The target is a DUF3990 domain-containing protein from an uncultured Fibrobacter species.

Target sequence: MGERSLILYHGTDSKILTPDLTKCNAYRDFGRAFYLSYNKGLARNWAEKKNRTQAKVNGYGLVLNNVEDGCLKIKRFKADEKWAKFVYENRTKEGYVRPDYDIVIGPIADNTLQDWFNKLDEEGLSFSAIAPKIRYEKFKDNQFAFCSSRAIKLLKWVACQ

Starting nanobody, numbered sequentially along the chain: QVQLQESGGGLVQAGDSLRLSCTTSGSISDLAVMGWFRQAPGEEREFGASIFRSGRTVYADSVKGRFTISRDNAKNTVYLQMNSLKAEDTAVYYCAADDFDFVSPRSEYEYWGQGTQVTVSS

Structure prediction before any mutation:
Amino acid sequence: MGERSLILYHGTDSKILTPDLTKCNAYRDFGRAFYLSYNKGLARNWAEKKNRTQAKVNGYGLVLNNVEDGCLKIKRFKADEKWAKFVYENRTKEGYVRPDYDIVIGPIADNTLQDWFNKLDEEGLSFSAIAPKIRYEKFKDNQFAFCSSRAIKLLKWVACQ
Amino acid sequence: QVQLQESGGGLVQAGDSLRLSCTTSGSISDLAVMGWFRQAPGEEREFGASIFRSGRTVYADSVKGRFTISRDNAKNTVYLQMNSLKAEDTAVYYCAADDFDFVSPRSEYEYWGQGTQVTVSS
């Protein structure tokens, strides 16, 4: 069986040969992490939203055998109440401590998520009720949050476009 | 939807061997990984062994050298051969599987069996 690998993409305004978690925002869907996607178009879209004239899409190779061989803690979410609650905690709860995951994989939350979180807080909506409302419908691809240095070490920069 | 059915558990003496089987309801070739986890009373479920679609195997340190995971694609079955059993191997053994290629031994697998009891008396 041949070596299996894949390319993940990160859209931003610069070339990033070596991702640095200390430069990542803590209040993202899955917390502080380096966010990647299989979908190059999604990465381009996020890069353009950040800086249209300097938008860049970094590509990173990942050899799946290295993921299979590691002791990485990988959490995968579906677009359900557990995902919605996790996004809520990471984005809104000051002092929230995420479980010690190395990689979190799951749906992308929509820009309107704060309105729904406000309604949850004030009107007693359940996470099961808001989960379908906060899912980003334009791109239903999973995002890959690389949360730890040992997870990031598996990424090998291959291109910037 | 994948369904998993374990069999082969039972009571054995320390030093004995035992083989567990796990049959899938669908084609085993559609699964990226199958594995065995175990849970002793009062403890959290822990990883034992996995076999990936490629045939690559990974083992927890506590069972490496004593346990062997294997599969028979024609029978849609994964096996766990357990040799040199110890009292500390006493647990409920769960078969698990995932059809998503991006997994590691510590991933939360999508599909789980009901479990089969293995008891090792000294």

All structures and binding effects here, however plausible, are computed rather than measured.

The first swap is F102->N, in the binder's CDR3, where the phenylalanine rests against the target's L62, L64, V67, I74, I103, I105 and F144. The variant is predicted to behave as a compromised binder. The model cannot place it reliably, probably because a small polar amide is a poor match for such a hydrophobic patch.

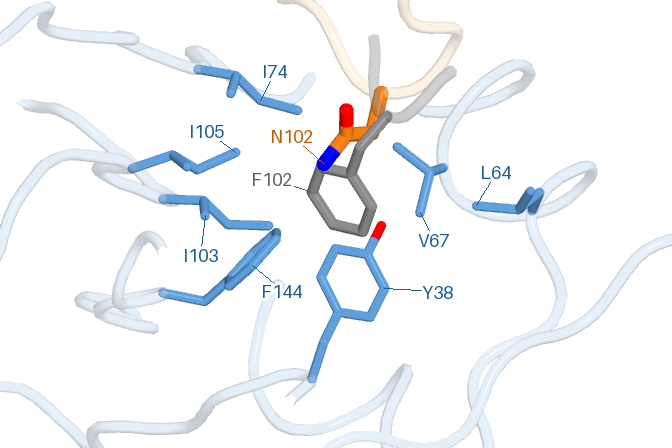
F102->N overlaid on the starting pose near target V67, I105 and F144, with the old side chain gray, the new orange and target residues blue. In every panel, a dashed line is a polar contact in that particular model; the description keeps to bonds found in a majority of the models.

F52->Y adds a hydroxyl to a CDR2 ring that leans on the target's helix residue E68. The target is expected to find this variant a far tighter partner, and it becomes the current lead. Y52 still leans on E68. A more polar ring may suit that charged neighbor, but the contacts do not explain so large a gain.

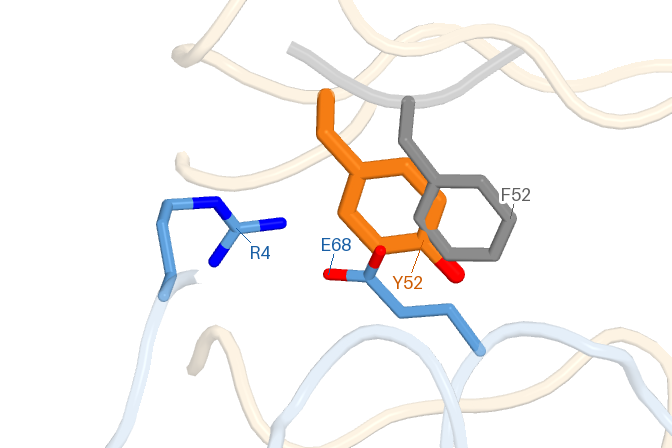
F52->Y with target R4 and E68.

D98->F/S107->H changes two CDR3 residues: D98 forms a salt bridge with the target's R76, and S107 grazes its I74. With these swaps in the current lead, predicted binding declines sharply. No dependable pose emerges. Losing the charge pair could be responsible, as could crowding by either new ring.

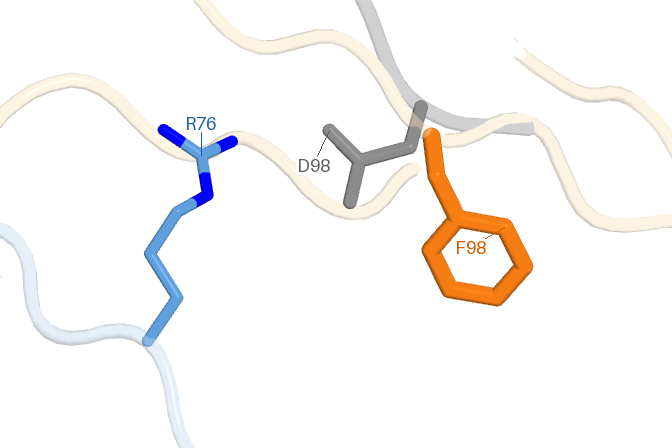
D98->F overlaid on the lead's pose beside target R76.

E110->F replaces a CDR3 glutamate that lies against the target's K78 and pairs with its charge. Predicted binding strength is higher, and this variant takes over as the current lead. F110 spreads across target R76, F77 and K78, while binder E108 gains a backbone hydrogen bond to target I74. Arginine and lysine have long hydrocarbon stems, and covering them seems worth more here than the salt bridge.

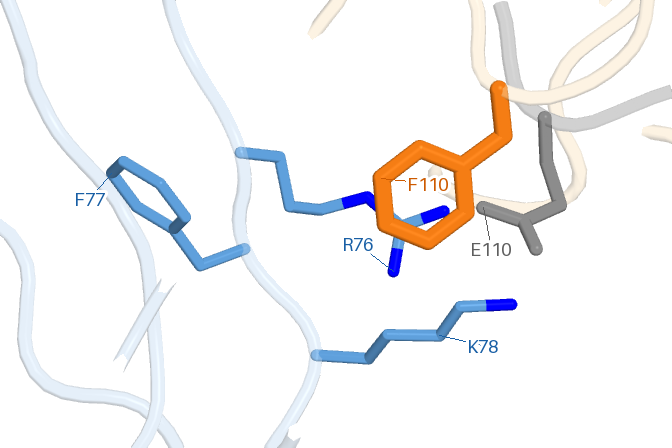
E110->F with target R76, F77 and K78.

G55->N/R56->D alters CDR2. G55 only brushes the target's M1, whereas R56 touches M1 and N65 and forms salt bridges with E68 and D69. In the model, the variant behaves as a severely compromised binder. It has no settled pose. An aspartate facing two acids should be repelled, though losing the flexible glycine may also matter.

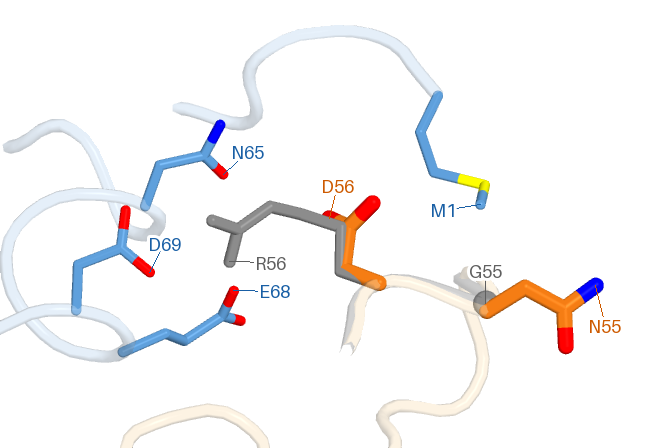
G55->N/R56->D overlaid on the lead's pose near target N65, E68 and D69.

Y52->F/S54->R/R56->Y involves the ring on target E68, a serine skimming target M1 and R4, and the arginine paired with E68 and D69. The target is predicted to find this a much looser partner. Its placement is uncertain. The variant undoes the helpful tyrosine, brings a positive charge toward R4 and removes the salt bridges, so there are several suspects.

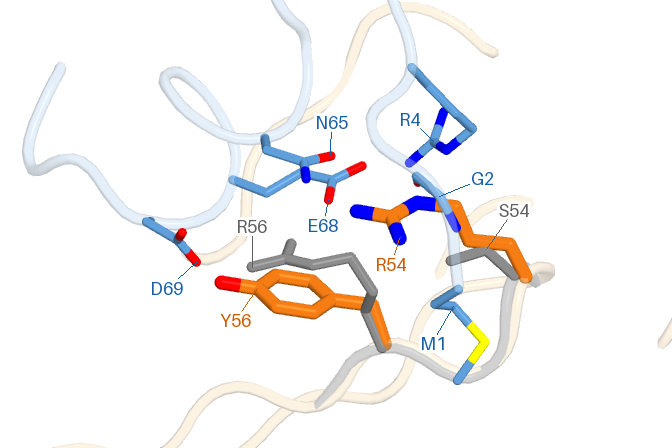
S54->R and R56->Y overlaid on the lead's pose near target R4, E68 and D69.

R56->K/F102->Y/F110->E changes the binder's partner for E68 and D69, its ring in the hydrophobic patch, and its ring across R76 to K78. When these swaps enter the current lead, modelled binding falls steeply. No trustworthy pose remains. Returning to E110 gives up an earlier gain, and a hydroxyl may be costly to bury at 102, but the effects cannot be separated.

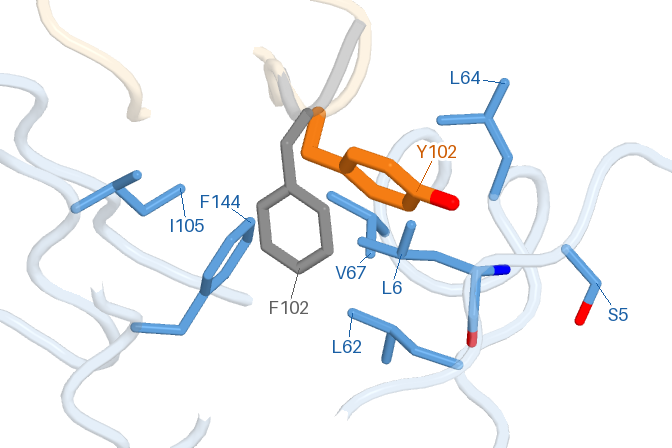
F102->Y with target L62, L64, V67, I105 and F144.

A32->Y/F102->L/S107->T pairs a swap in CDR1 with two in CDR3. A32 has no lasting target contact, F102 fills the hydrophobic patch, and S107 just reaches target L72 and I74. Computed binding strength is higher, and all three swaps carry forward. Y32 hydrogen-bonds to target R4 and E68, L102 keeps to L62, V67, I105 and F144, and T107 settles against I74. Binder D101 gains a hydrogen bond to target Y38, while E108 and F110 lose some contact. No swap can take sole credit, but position 102 evidently need not be aromatic.

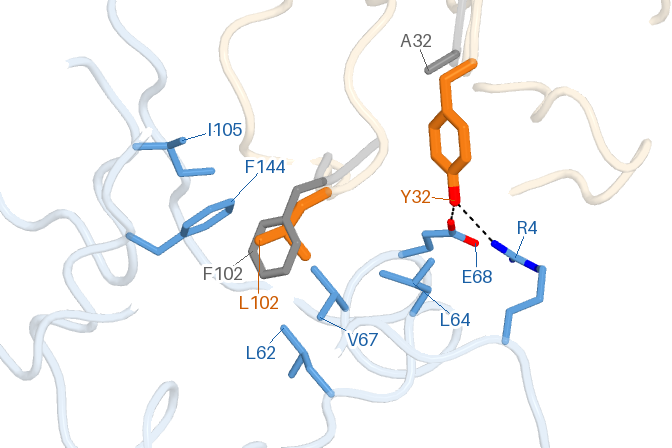
A32->Y and F102->L with target R4, E68, V67, I105 and F144.

S54->D/R56->K returns to CDR2. S54 now makes no steady contact, and R56 touches the target's N65 and bridges to E68 and D69, close to the like charge of R4. The variant is predicted to be an improved binder and becomes the current lead. D54 forms a salt bridge with R4. K56 keeps both acid partners and hydrogen-bonds to N65, though it remains near R4. Either swap could supply the gain, and lysine now looks an unlikely cause of the earlier triple variant's decline.

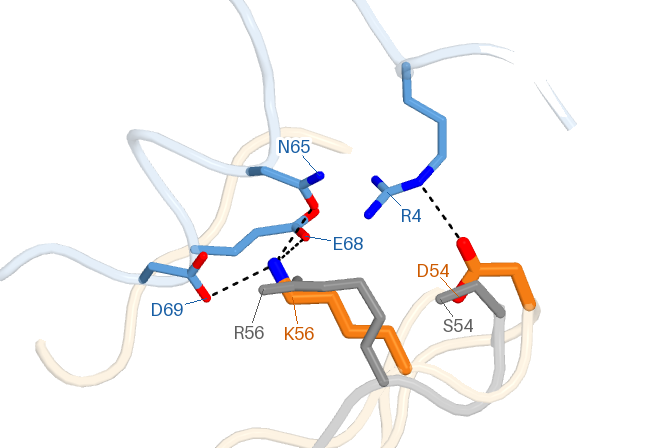
S54->D/R56->K with target R4, N65, E68 and D69.

D54->Q/F100->Q/D101->L removes the salt bridge to target R4, a CDR3 ring lying on target Y38, R76, I105 and F144, and a hydrogen bond to Y38. The target is expected to find this a looser partner. Q54 merely rests on R4, Q100 keeps most of the ring's neighbors and hydrogen-bonds to Y38 and N142, and L101 lies against L6 and Y38. Binder L102 loses touch with target L6 and I105. The new hydrogen bonds may not repay the weakened hydrophobic packing.

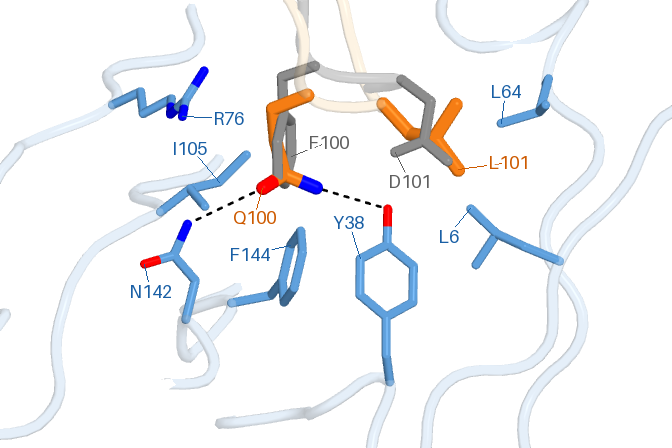
F100->Q and D101->L with target L6, Y38, R76, N142 and F144.

D101->Q changes only the aspartate that hydrogen-bonds to the target's Y38. With this swap, predicted binding declines sharply. The model finds no convincing pose. Glutamine can hydrogen-bond too, so the aspartate's charge or shorter reach probably matters.

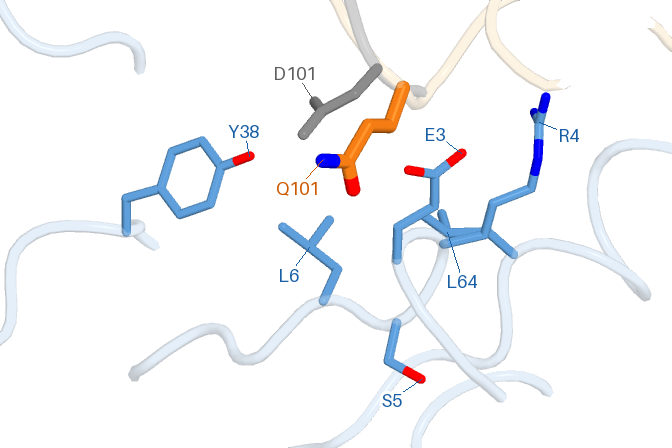
D101->Q with target R4, L6, Y38 and L64.

Y32->R/D98->E/R106->K alters the tyrosine bonded to target R4 and E68, the aspartate paired with R76, and a CDR3 arginine. That arginine lies along target C71 and K73 and hydrogen-bonds to the C71 backbone, near the positive charges of K73 and R150. Predicted binding strength is far lower than for the current lead. The pose is unresolved. R32 might be repelled by R4, although the other swaps could spoil the geometry despite conserving charge.

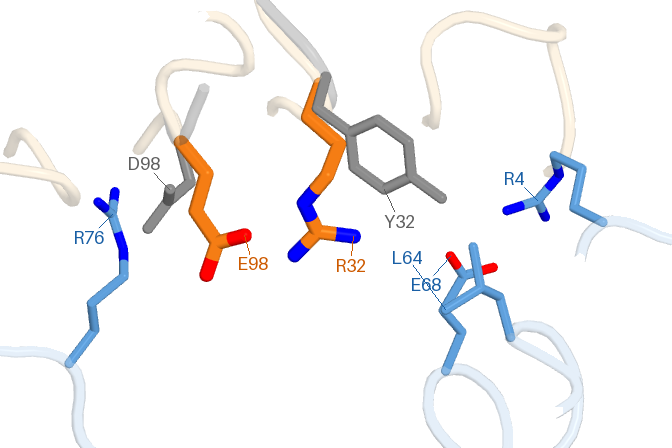
Y32->R and D98->E overlaid on the lead's pose near target R4, E68 and R76.

Y52->N replaces the ring on the target's E68 with a short amide. The variant is modelled as a badly compromised binder. It cannot be placed with confidence. Since tyrosine also beats phenylalanine here, the position seems to need both the ring's bulk and its hydroxyl.

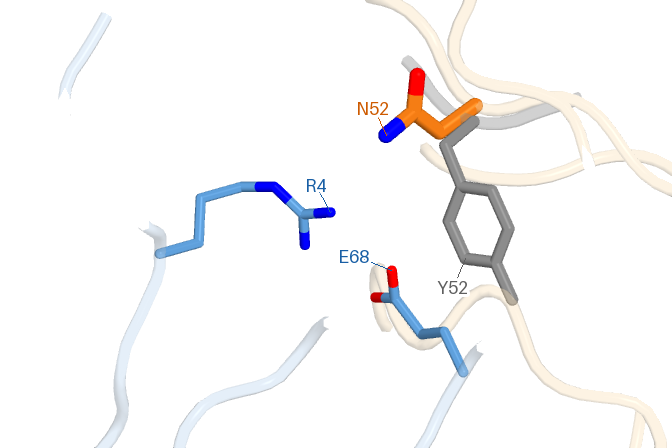
Y52->N overlaid on the lead's pose near target R4 and E68.

D101->L, now on its own, again replaces the hydrogen-bond partner of target Y38. The target is predicted to find this a looser partner. L101 makes only glancing contact with L6, L64 and E68, apparently too little to replace the bond. The contacts leave unexplained why glutamine fares worse still.

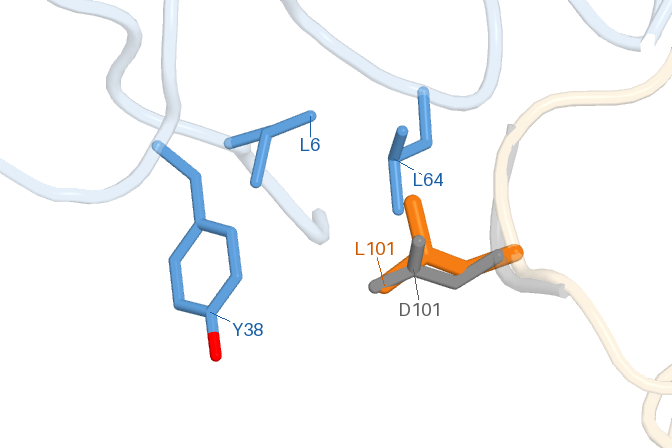
D101->L with target L6, Y38 and L64.

Y52->S/S104->I/R106->P changes the ring on target E68 and two CDR3 residues that hydrogen-bond to the target's backbone: S104 to L72, while also touching V67, and R106 to C71. When these swaps are introduced, computed binding drops heavily. No reliable pose is found. Losing the tyrosine might suffice, but isoleucine also lacks serine's hydroxyl, and proline may distort the loop.

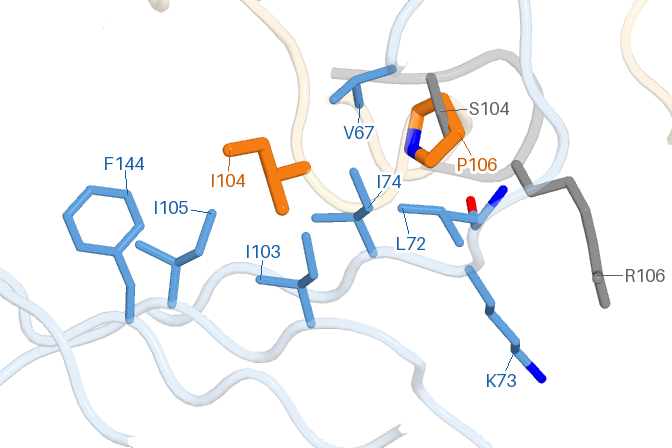
S104->I and R106->P overlaid on the lead's pose near target V67, L72 and K73.

D54->N neutralizes the aspartate paired with the target's R4. Predicted binding strength is about level with the current lead, which stays in place. N54 scarcely touches R4, so that salt bridge appears dispensable. The earlier gain from S54->D/R56->K may therefore owe more to the lysine.

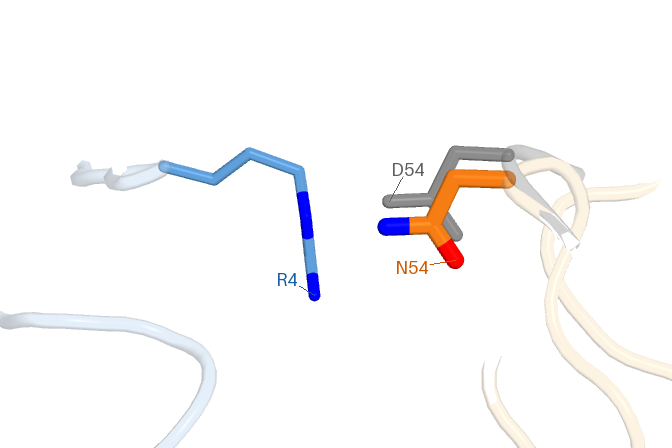
D54->N with target R4.

F100->Y/R106->T modifies the ring on target Y38, R76, I105 and F144, and the arginine along C71 and K73. The variant is predicted to behave as a much poorer binder. Yet Y100 keeps those neighbors and adds a hydrogen bond to N142, while T106 bonds to the C71 and L72 backbone and avoids the like charges. Binder L102 trades target L6 for I103, and F110 regains target F77. These contacts do not account for the loss.

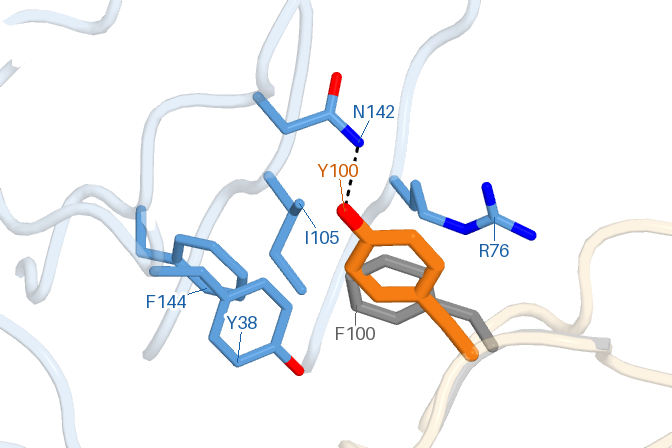
F100->Y with target Y38, R76, I105, N142 and F144.

The best design overall carries A32->Y/F52->Y/S54->D/R56->K/F102->L/S107->T/E110->F. It has a confidently modelled interface and is predicted to bind far better than the start.

Final sequence: QVQLQESGGGLVQAGDSLRLSCTTSGSISDLYVMGWFRQAPGEEREFGASIYRDGKTVYADSVKGRFTISRDNAKNTVYLQMNSLKAEDTAVYYCAADDFDLVSPRTEYFYWGQGTQVTVSS

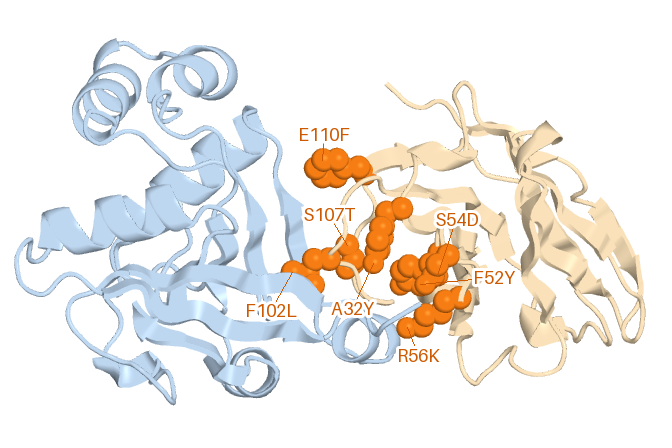
The final complex, with the target pale blue, the binder pale orange and the changed side chains as orange spheres.

The predictions favor a binder that covers the target's hydrophobic patch around V67, I105 and F144 with F100 and a nonpolar residue such as leucine at 102. At the target's acidic E68 and D69, they favor tyrosine at binder position 52 and a positive charge at 56, with Y32 linking E68 to R4. Aspartate is preferred at 101 for target Y38, and an aromatic ring at 110 for the stems of R76 and K78, while 54 accepts either aspartate or asparagine.

Binder D98 and D99 pair with target R76, E108 pairs with K75, T107 rests on I74, and S104 and R106 hold the target's backbone. These seem worth keeping, though none is tested alone. The predictions argue against a small polar residue at 102, shrinking Y52 or replacing D101 and, less certainly, against removing the positive charge at 56.